# Design review: a minibinder against an alphaproteobacterial polynucleotide kinase

An arginine stands out from an alanine-rich helix at this site on polynucleotide kinase from Alphaproteobacteria, offering a partner both a positive charge and a long aliphatic stem. The starting design was a helical minibinder of 94 residues. All structures and binding effects described here were predicted by computation, and none was measured in a laboratory.

Target sequence: MSRDKDKSKSGWIGVDLDGTLAYYDKWRGIEHVGDPIKLMCDRVRGWLTEGKEVKIFTARVTKPKNTIRDGGAQIRAVKAPIEAFCVKEFGVVLEITNVKDFQLIELWDDRAVQVARNTGKKEIWNAWDEGYEKALKDY

Starting binder: GNKELLKEMKEMMKEQKEILKEIKEKMEDSLIVDYIEEVIDFFDEMIEVIDEALESGDEGEEAFEEFGLTIEQLFAIIQILREAIEVLEEKAKQ

Structure prediction before any mutation:
């Protein structure tokens, strides 16, 4: 009963751009994407090699407020630097979205706080925090 | 001036469109093909804006403001796209 199906979980991994894949310290315009963050980019490369579906999950593609109507050219202009980043770093184009759908299996974001399912409690992320919570329970 | 920059950007986009069309013929990946088509559409729209600005003689900045772009931003985006197209061009040789 091999589980060689892990690569084919029916869903996508969402990865934020600014502050997660690319260095970010302040907004510098739609044309700017910061330097790649090696650890996160290497992680994405690994997932792509495994055949996993990855999407850029970013507020940058939010419909612009100051355009009169279709905003099509402006949305393409927003996407262009992001897609160029992906082509340069990964050799492929990744879908870009700001919409969570039922196929999202996990989200990687520097501003995310994971909540343990059905508890309302913050998940513990590092060995020190895990050790502390474990000690409290075992005590 | 701006007129010379607009003409330069137009010629750059025309050149990149032709490269993209050649790459598209060699690519099977539907996401890459869709990307190529979107970039070509973007270049077509921007070329149209540039042509109107050149015809009017002095309204280029206002035309791009309707799209939420400055001329400098468009130029930067064209250069960024050229870099990505170069990567795709190399990939298409494989």
């Amino acid at each position: 009963m091999s589980r060689d199906k892990d690569k084919s979980k029916s869903g996508w991994i969402g990865v934020d751009l600014d502050g997660t894949l690319a260095y970010y310290d302040k907004w510098r315009g739609i044309e700017h994407v910061g330097d790649p963050i090696k650890l996160m980019c290497d992680r994405v490369r690994g997932w792509l090699t495994e055949g996993k579906e990855v999407k850029i999950f970013t507020a940058r593609v939010t419909k612009p407020k100051n355009t009169i109507r279709d905003g099509g050219a402006q949305i393409r202009a927003v996407k262009a630097p992001i897609e160029a980043f992906c082509v340069k770093e990964f050799g492929v184009v990744l879908e870009i979205t700001n919409v969570k759908d039922f196929q999202l299996i996990e989200l990687w974001d520097d501003r995310a706080v994971q909540v343990a399912r059905n508890t309302g409690k913050k998940e513990i992320w590092n060995a020190w925090d895990e050790g502390y919570e474990k000690a409290l329970k075992d005590y | 001036g701006n007129k010379e920059l607009l003409k330069e950007m137009k010629e750059m986009m025309k050149e990149q469109k032709e490269i993209l069309k050649e790459i598209k013929e060699k690519m099977e990946d539907s996401l890459i093909v869709d990307y190529i088509e979107e970039v070509i559409d973007f270049f077509d729209e921007m070329i149209e804006v540039i042509d109107e600005a050149l015809e009017s003689g002095d309204e280029g900045e206002e035309a791009f403001e309707e799209f939420g772009l400055t001329i400098e931003q468009l130029f930067a985006i064209i250069q960024i796209l050229r870099e990505a197209i170069e990567v795709l061009e190399e990939k298409a040789k494989q």

The binder's second helix lay along target residues A73, R76, A77 and E83 and reached V93. Its fourth helix ran from the target's E31 loop past A80, P81 and A84 to V87 and K88. Each variant carried one binder mutation and was compared with the parent sequence, meaning the best design up to that point.

## Q73R

With Q73R in the binder, predicted binding stayed put. Q73, on the fourth helix, had rested against the target's E31 and hydrogen-bonded to it. Arginine kept the packing and formed a salt bridge instead, while binder I77 and I80 picked up contacts with target I30 and E31, respectively. Either polar partner seemed to satisfy this glutamate, and the parent sequence was retained.

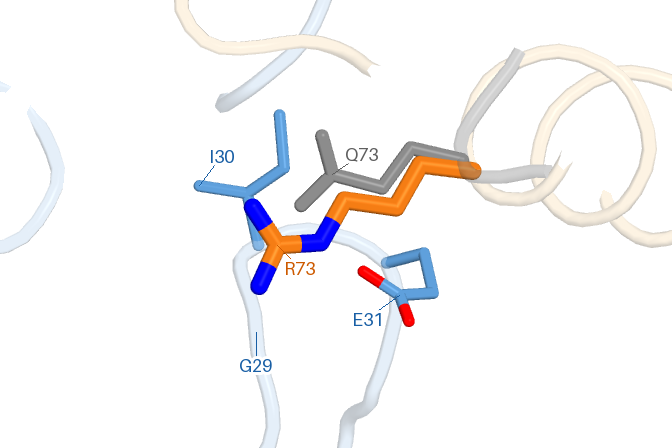
Q73R near target G29, I30 and E31, with the old side chain in gray, the new one in orange and target residues in blue. Only one of the repeated predictions is pictured each time, with dashes for its possible hydrogen bonds; the description keeps to bonds found in a majority of the models.

## F42Y

Introducing F42Y left modelled binding intact. The phenylalanine on the second helix had touched the target's R76 and A77, whereas tyrosine touched only R76. The added hydroxyl found no hydrogen-bond partner on the target, and the mutation was set aside.

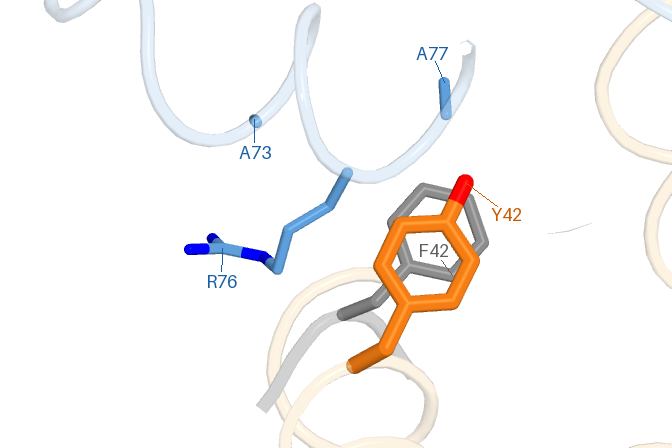
F42Y beside target A73, R76 and A77.

## E45D

E45D amounted to a neutral mutation for predicted binding. Like the glutamate it replaced on the second helix, aspartate lay against the target's A73 and formed a salt bridge with R76. The arginine was apparently flexible enough to meet a shorter acid. E45 stayed.

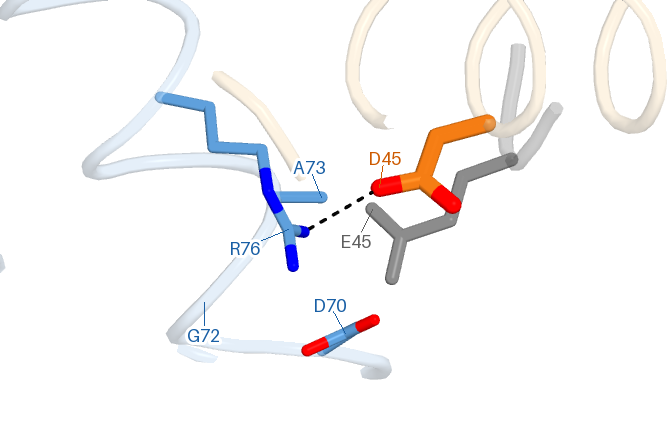
E45D with target D70, G72, A73 and R76.

## F67H

Put simply, F67H was predicted to make the binder hold the target more tightly. F67, on the third helix, had contacted the target's A73, and histidine reached R69 as well. Target R69 also gained a salt bridge with binder E52 and a backbone-to-backbone hydrogen bond with binder E66. Binder M46 met target A73, although binder Q73 lost its hydrogen bond to target E31.

A smaller, more polar ring may have suited this charged edge of the site. The variant became the parent sequence.

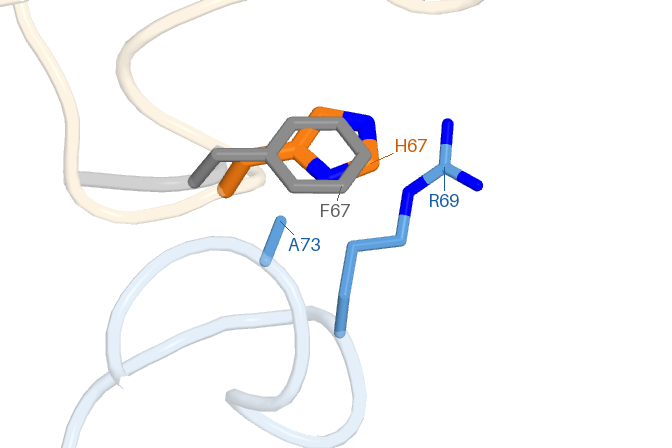
F67H next to target R69 and A73.

## G68Q

When G68Q was made, predicted binding was severely compromised. G68, in the loop after the third helix, had hydrogen-bonded through its backbone to the target's Q74. The variant could not be placed on the target with confidence, so its contacts could not be read. Glycine may have allowed a turn or a close approach that glutamine could not, and it was kept.

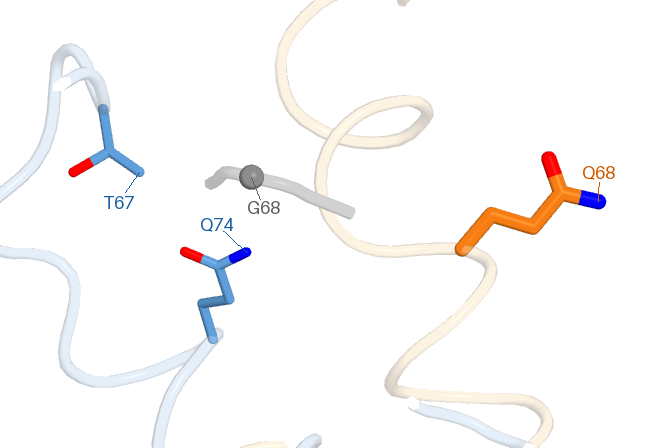
G68Q laid onto the earlier design's pose, with target T67 and Q74.

## E52R

Relative to the parent sequence, E52R neither raised nor lowered computed affinity. Reversing this charge on the second helix removed the salt bridge to the target's R69, and the arginine found no lasting partner. Binder E66 also lost its links to R69, and binder M46 left target A73. That network therefore appeared dispensable, but the mutation offered no gain and was dropped.

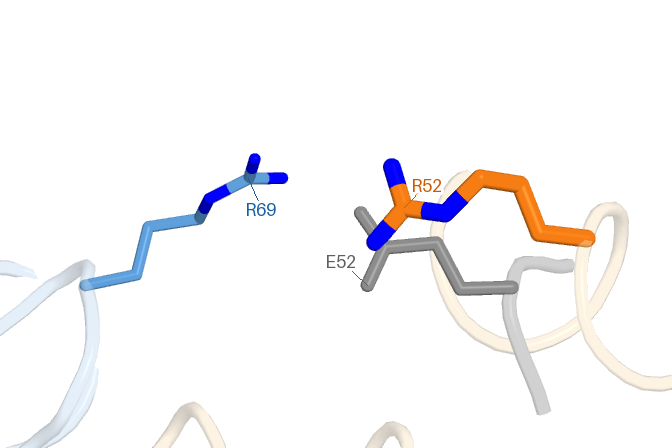
E52R and target R69.

## Y35F

With Y35F, predicted binding went up sharply. In the parent sequence, this second-helix tyrosine lay against the target's E83, V87 and V93. Phenylalanine kept E83 and V93, binder L31 joined it on V93, and binder Q73 recovered its hydrogen bond to target E31. At the other end, binder M46 lost target A73, and binder E52 and E66 lost their bonds to target R69.

The tyrosine hydroxyl had made no hydrogen bond to the target, so removing it plausibly spared the cost of burying a polar group beside valines. Y35F was carried forward alongside F67H.

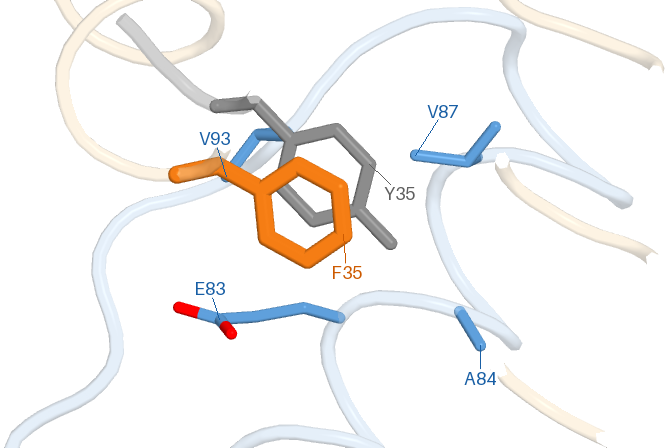
Y35F among target E83, A84, V87 and V93.

## E45D

Introducing E45D into this new parent sequence left expected binding unchanged. Aspartate gave up the glutamate's contact with target A73 but preserved the salt bridge to R76, suggesting that the A73 contact mattered little. It was not adopted.

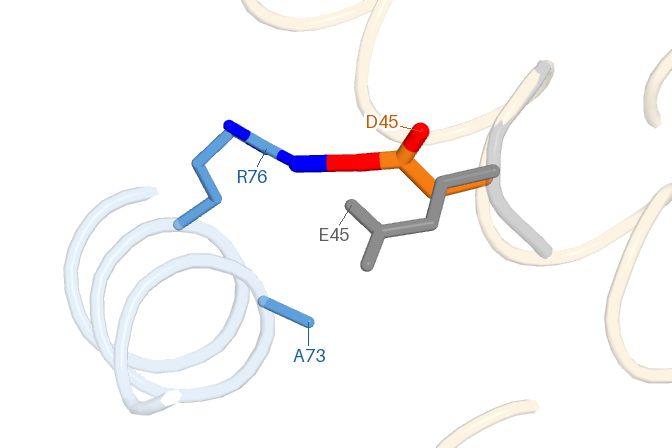
E45D alongside target A73 and R76.

## E38R

E38R was a downgrade to predicted binding. E38, on the second helix, had formed a salt bridge with the target's K79 while sitting close to the like-charged E83. Arginine paired with E83 instead. Binder L31 lost target V93, and binder E66 regained its backbone bond to target R69. Giving up the K79 pairing and the valine contact may have outweighed the new attraction, and E38 remained.

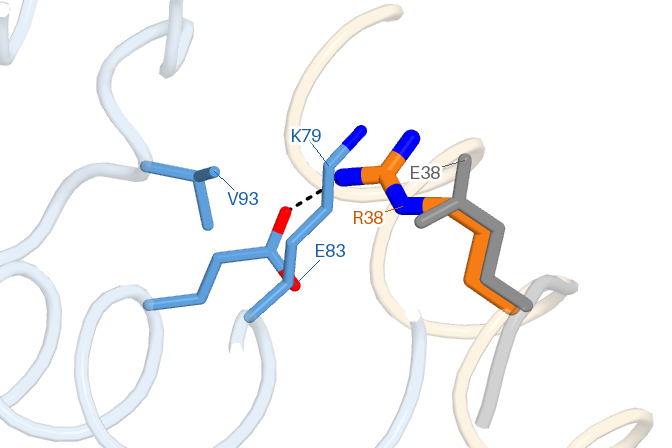
E38R with target K79, E83 and V93.

## E83G

In the model, E83G left the binder holding on about as before. The binder's E83, on the fourth helix, had formed a salt bridge with the target's K88, and glycine made no persistent contact. Exposed ion pairs often contribute little because water competes for both charges, which may have applied here. The parent sequence stood.

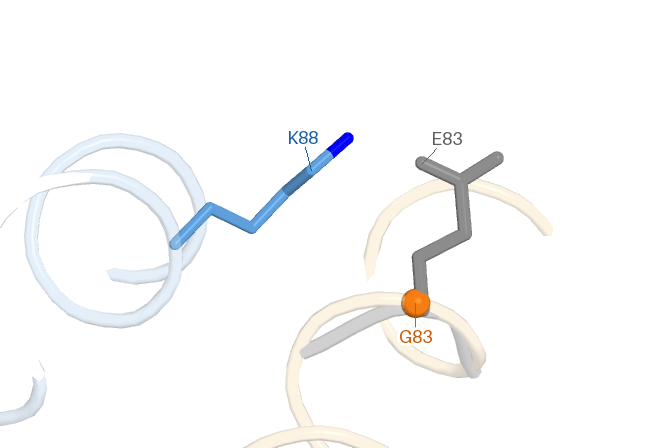
Binder mutation E83G opposite target K88.

## F42L

Once F42L was made, predicted binding improved. Phenylalanine had covered the target's R76 and A77, whereas leucine settled against A73 and R76. Binder D41 also came to rest against R76, while binder H67 lost target A73.

Tyrosine had also given up A77, with no benefit, so the gain more likely came from a compact aliphatic side chain fitting between the alanine and the arginine stem. F42L joined the parent sequence.

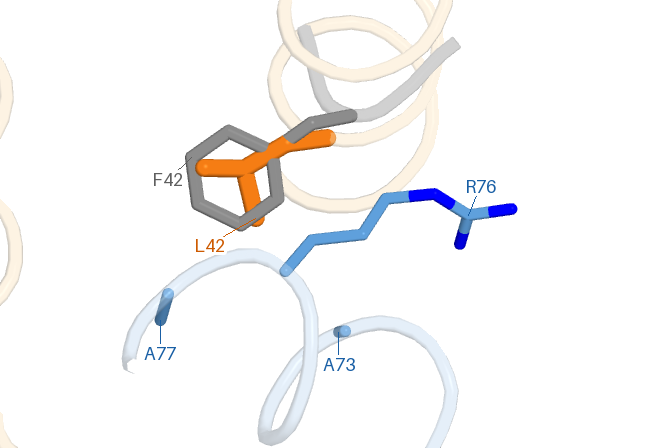
F42L against target A73, R76 and A77.

## E18K

Compared with that parent sequence, E18K left computed affinity about level. Neither residue at this first-helix position engaged the target, so the charge reversal had no interaction there to alter. It was not kept.

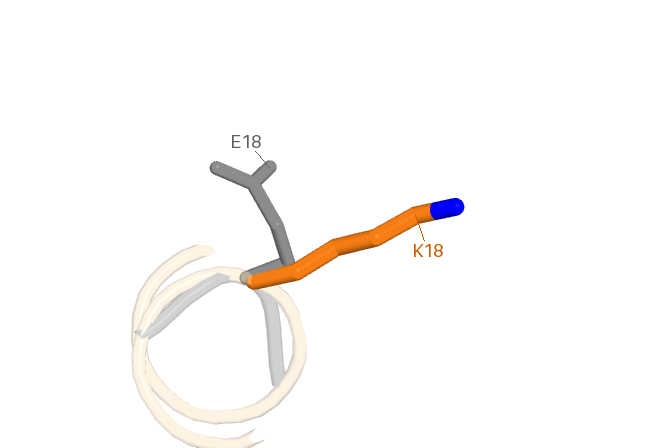
E18K, with no target residue close enough to be drawn.

## L31N

With L31N, predicted binding held steady. L31, on the second helix, had leaned on the target's V93. Asparagine kept that contact and added a hydrogen bond to the V93 backbone, while binder L69 reached target Q74 and binder Q73 reached target I30. The polar bond perhaps just repaid the loss of hydrophobic surface. Leucine was retained.

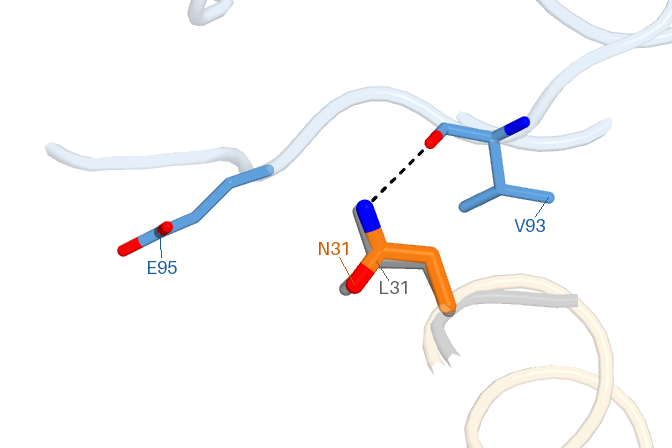
L31N near target V93 and E95.

## M9Q

Introducing M9Q lowered predicted binding greatly. Neither methionine nor glutamine at this first-helix position was in regular contact with the target. Binder F35 gained target V87 and binder L42 lost target A73, shifts that hardly explained so large a drop. Methionine may have supported the binder's hydrophobic core, where an amide would fit poorly. The variant was discarded.

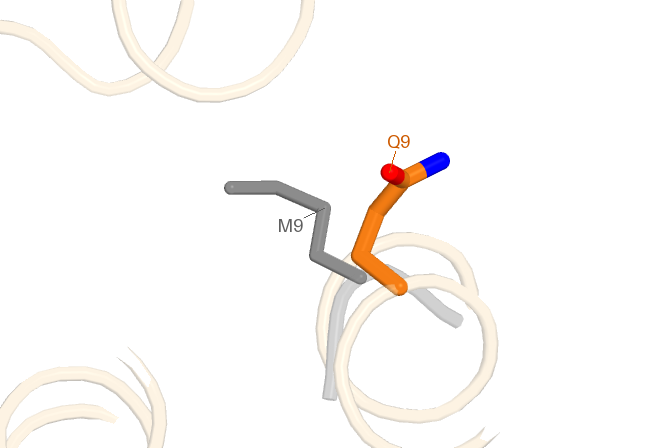
M9Q, shown with no target residue in drawing range.

## L74A

L74A was a major downgrade to modelled binding. Neither side chain engaged the target, so the contacts offered no explanation. Because L74 lay on the fourth helix beside the binder's interface residue Q73, shortening it may have left a cavity that unsettled this helix. L74 was kept.

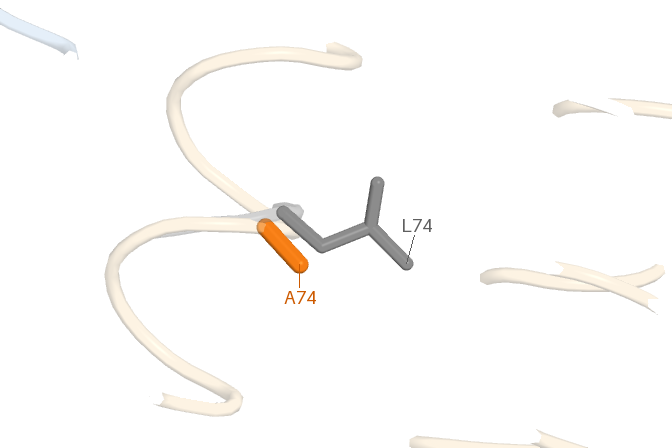
L74A, with no target residue near enough to appear.

## E38Y

In short, E38Y was predicted to loosen the binder's hold substantially. In this parent sequence, E38 sat near the target's E83 without a salt bridge of its own. Tyrosine removed that like-charge pairing and pressed against target R76 and K79, but binder D41 lost its salt bridge to R76. The bulky ring may have disturbed the arrangement around the arginine, and it was rejected.

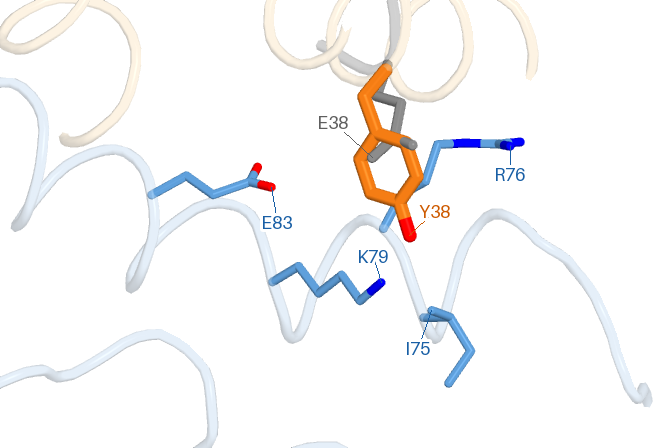
E38Y with target I75, R76, K79 and E83.

## E38R

When E38R was made with L42 present, predicted binding was essentially untouched. Arginine again replaced the like-charge pairing with a salt bridge to the target's E83. This time there was no bridge to target K79 to sacrifice and binder L31 stayed in contact, which could explain why the earlier penalty vanished. E38 still stayed.

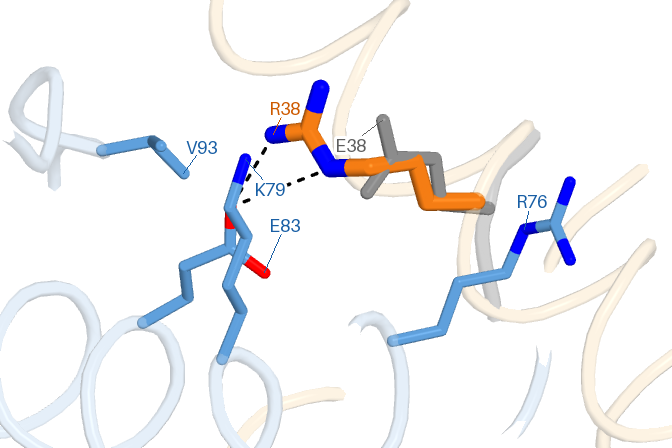
E38R with target R76, K79, E83 and V93.

## E45D

Against the same parent sequence, E45D neither raised nor lowered expected affinity. Both acids formed the salt bridge with the target's R76, so length again seemed unimportant. The parent sequence was unchanged.

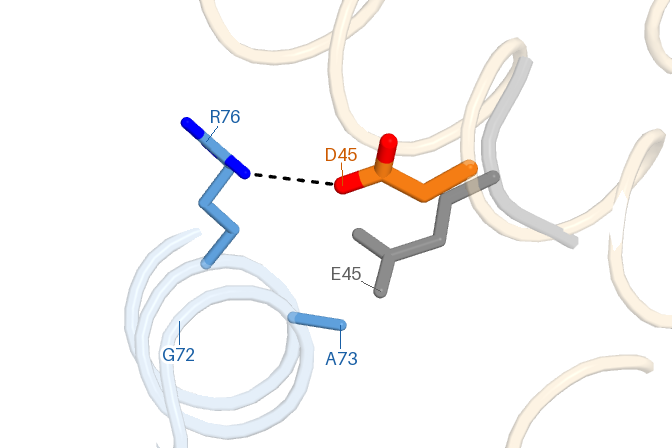
E45D near target G72, A73 and R76.

## What the predictions favor

The best design overall was Y35F+F42L+F67H. Its predicted binding was far better than that of the starting design, and its interface was modelled with confidence.

Final binder: GNKELLKEMKEMMKEQKEILKEIKEKMEDSLIVDFIEEVIDLFDEMIEVIDEALESGDEGEEAFEEHGLTIEQLFAIIQILREAIEVLEEKAKQ

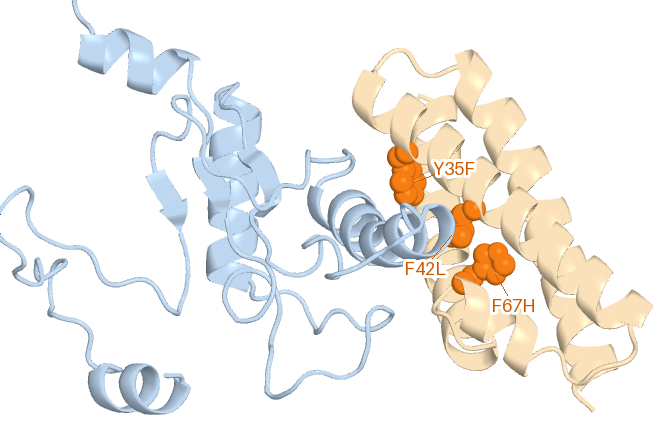
The final complex, with the target in pale blue, the binder in pale orange and the side chains that differ from the start as orange spheres.

On the binder's second helix, the predictions favored phenylalanine over tyrosine at position 35, against target E83 and V93, and leucine over either ring at 42, against target A73 and R76. Binder D41 and E45 paired with R76, and either acid served at 45. Position 31 accepted leucine or asparagine. Histidine was preferred at 67, although it made no lasting target contact in the final model.

On the fourth helix, glutamine or arginine at 73 suited target E31. The binder's nonpolar A76, I77, I80, L81, A84, V87 and L88, together with loop residue L69, covered target E31 and the stretch from A77 to K88. These were never mutated, so their individual importance remained untested.

The predictions argued against replacing binder G68 with glutamine, placing tyrosine at 38, or making M9 polar or L74 small, even though those last positions lay off the interface. New salt bridges to target E31 or E83 brought no gain, and those to target R69 and K88 proved expendable. Overall, the models favored well-fitted nonpolar side chains, acids beside target R76, and preservation of the binder's glycine loop and likely core.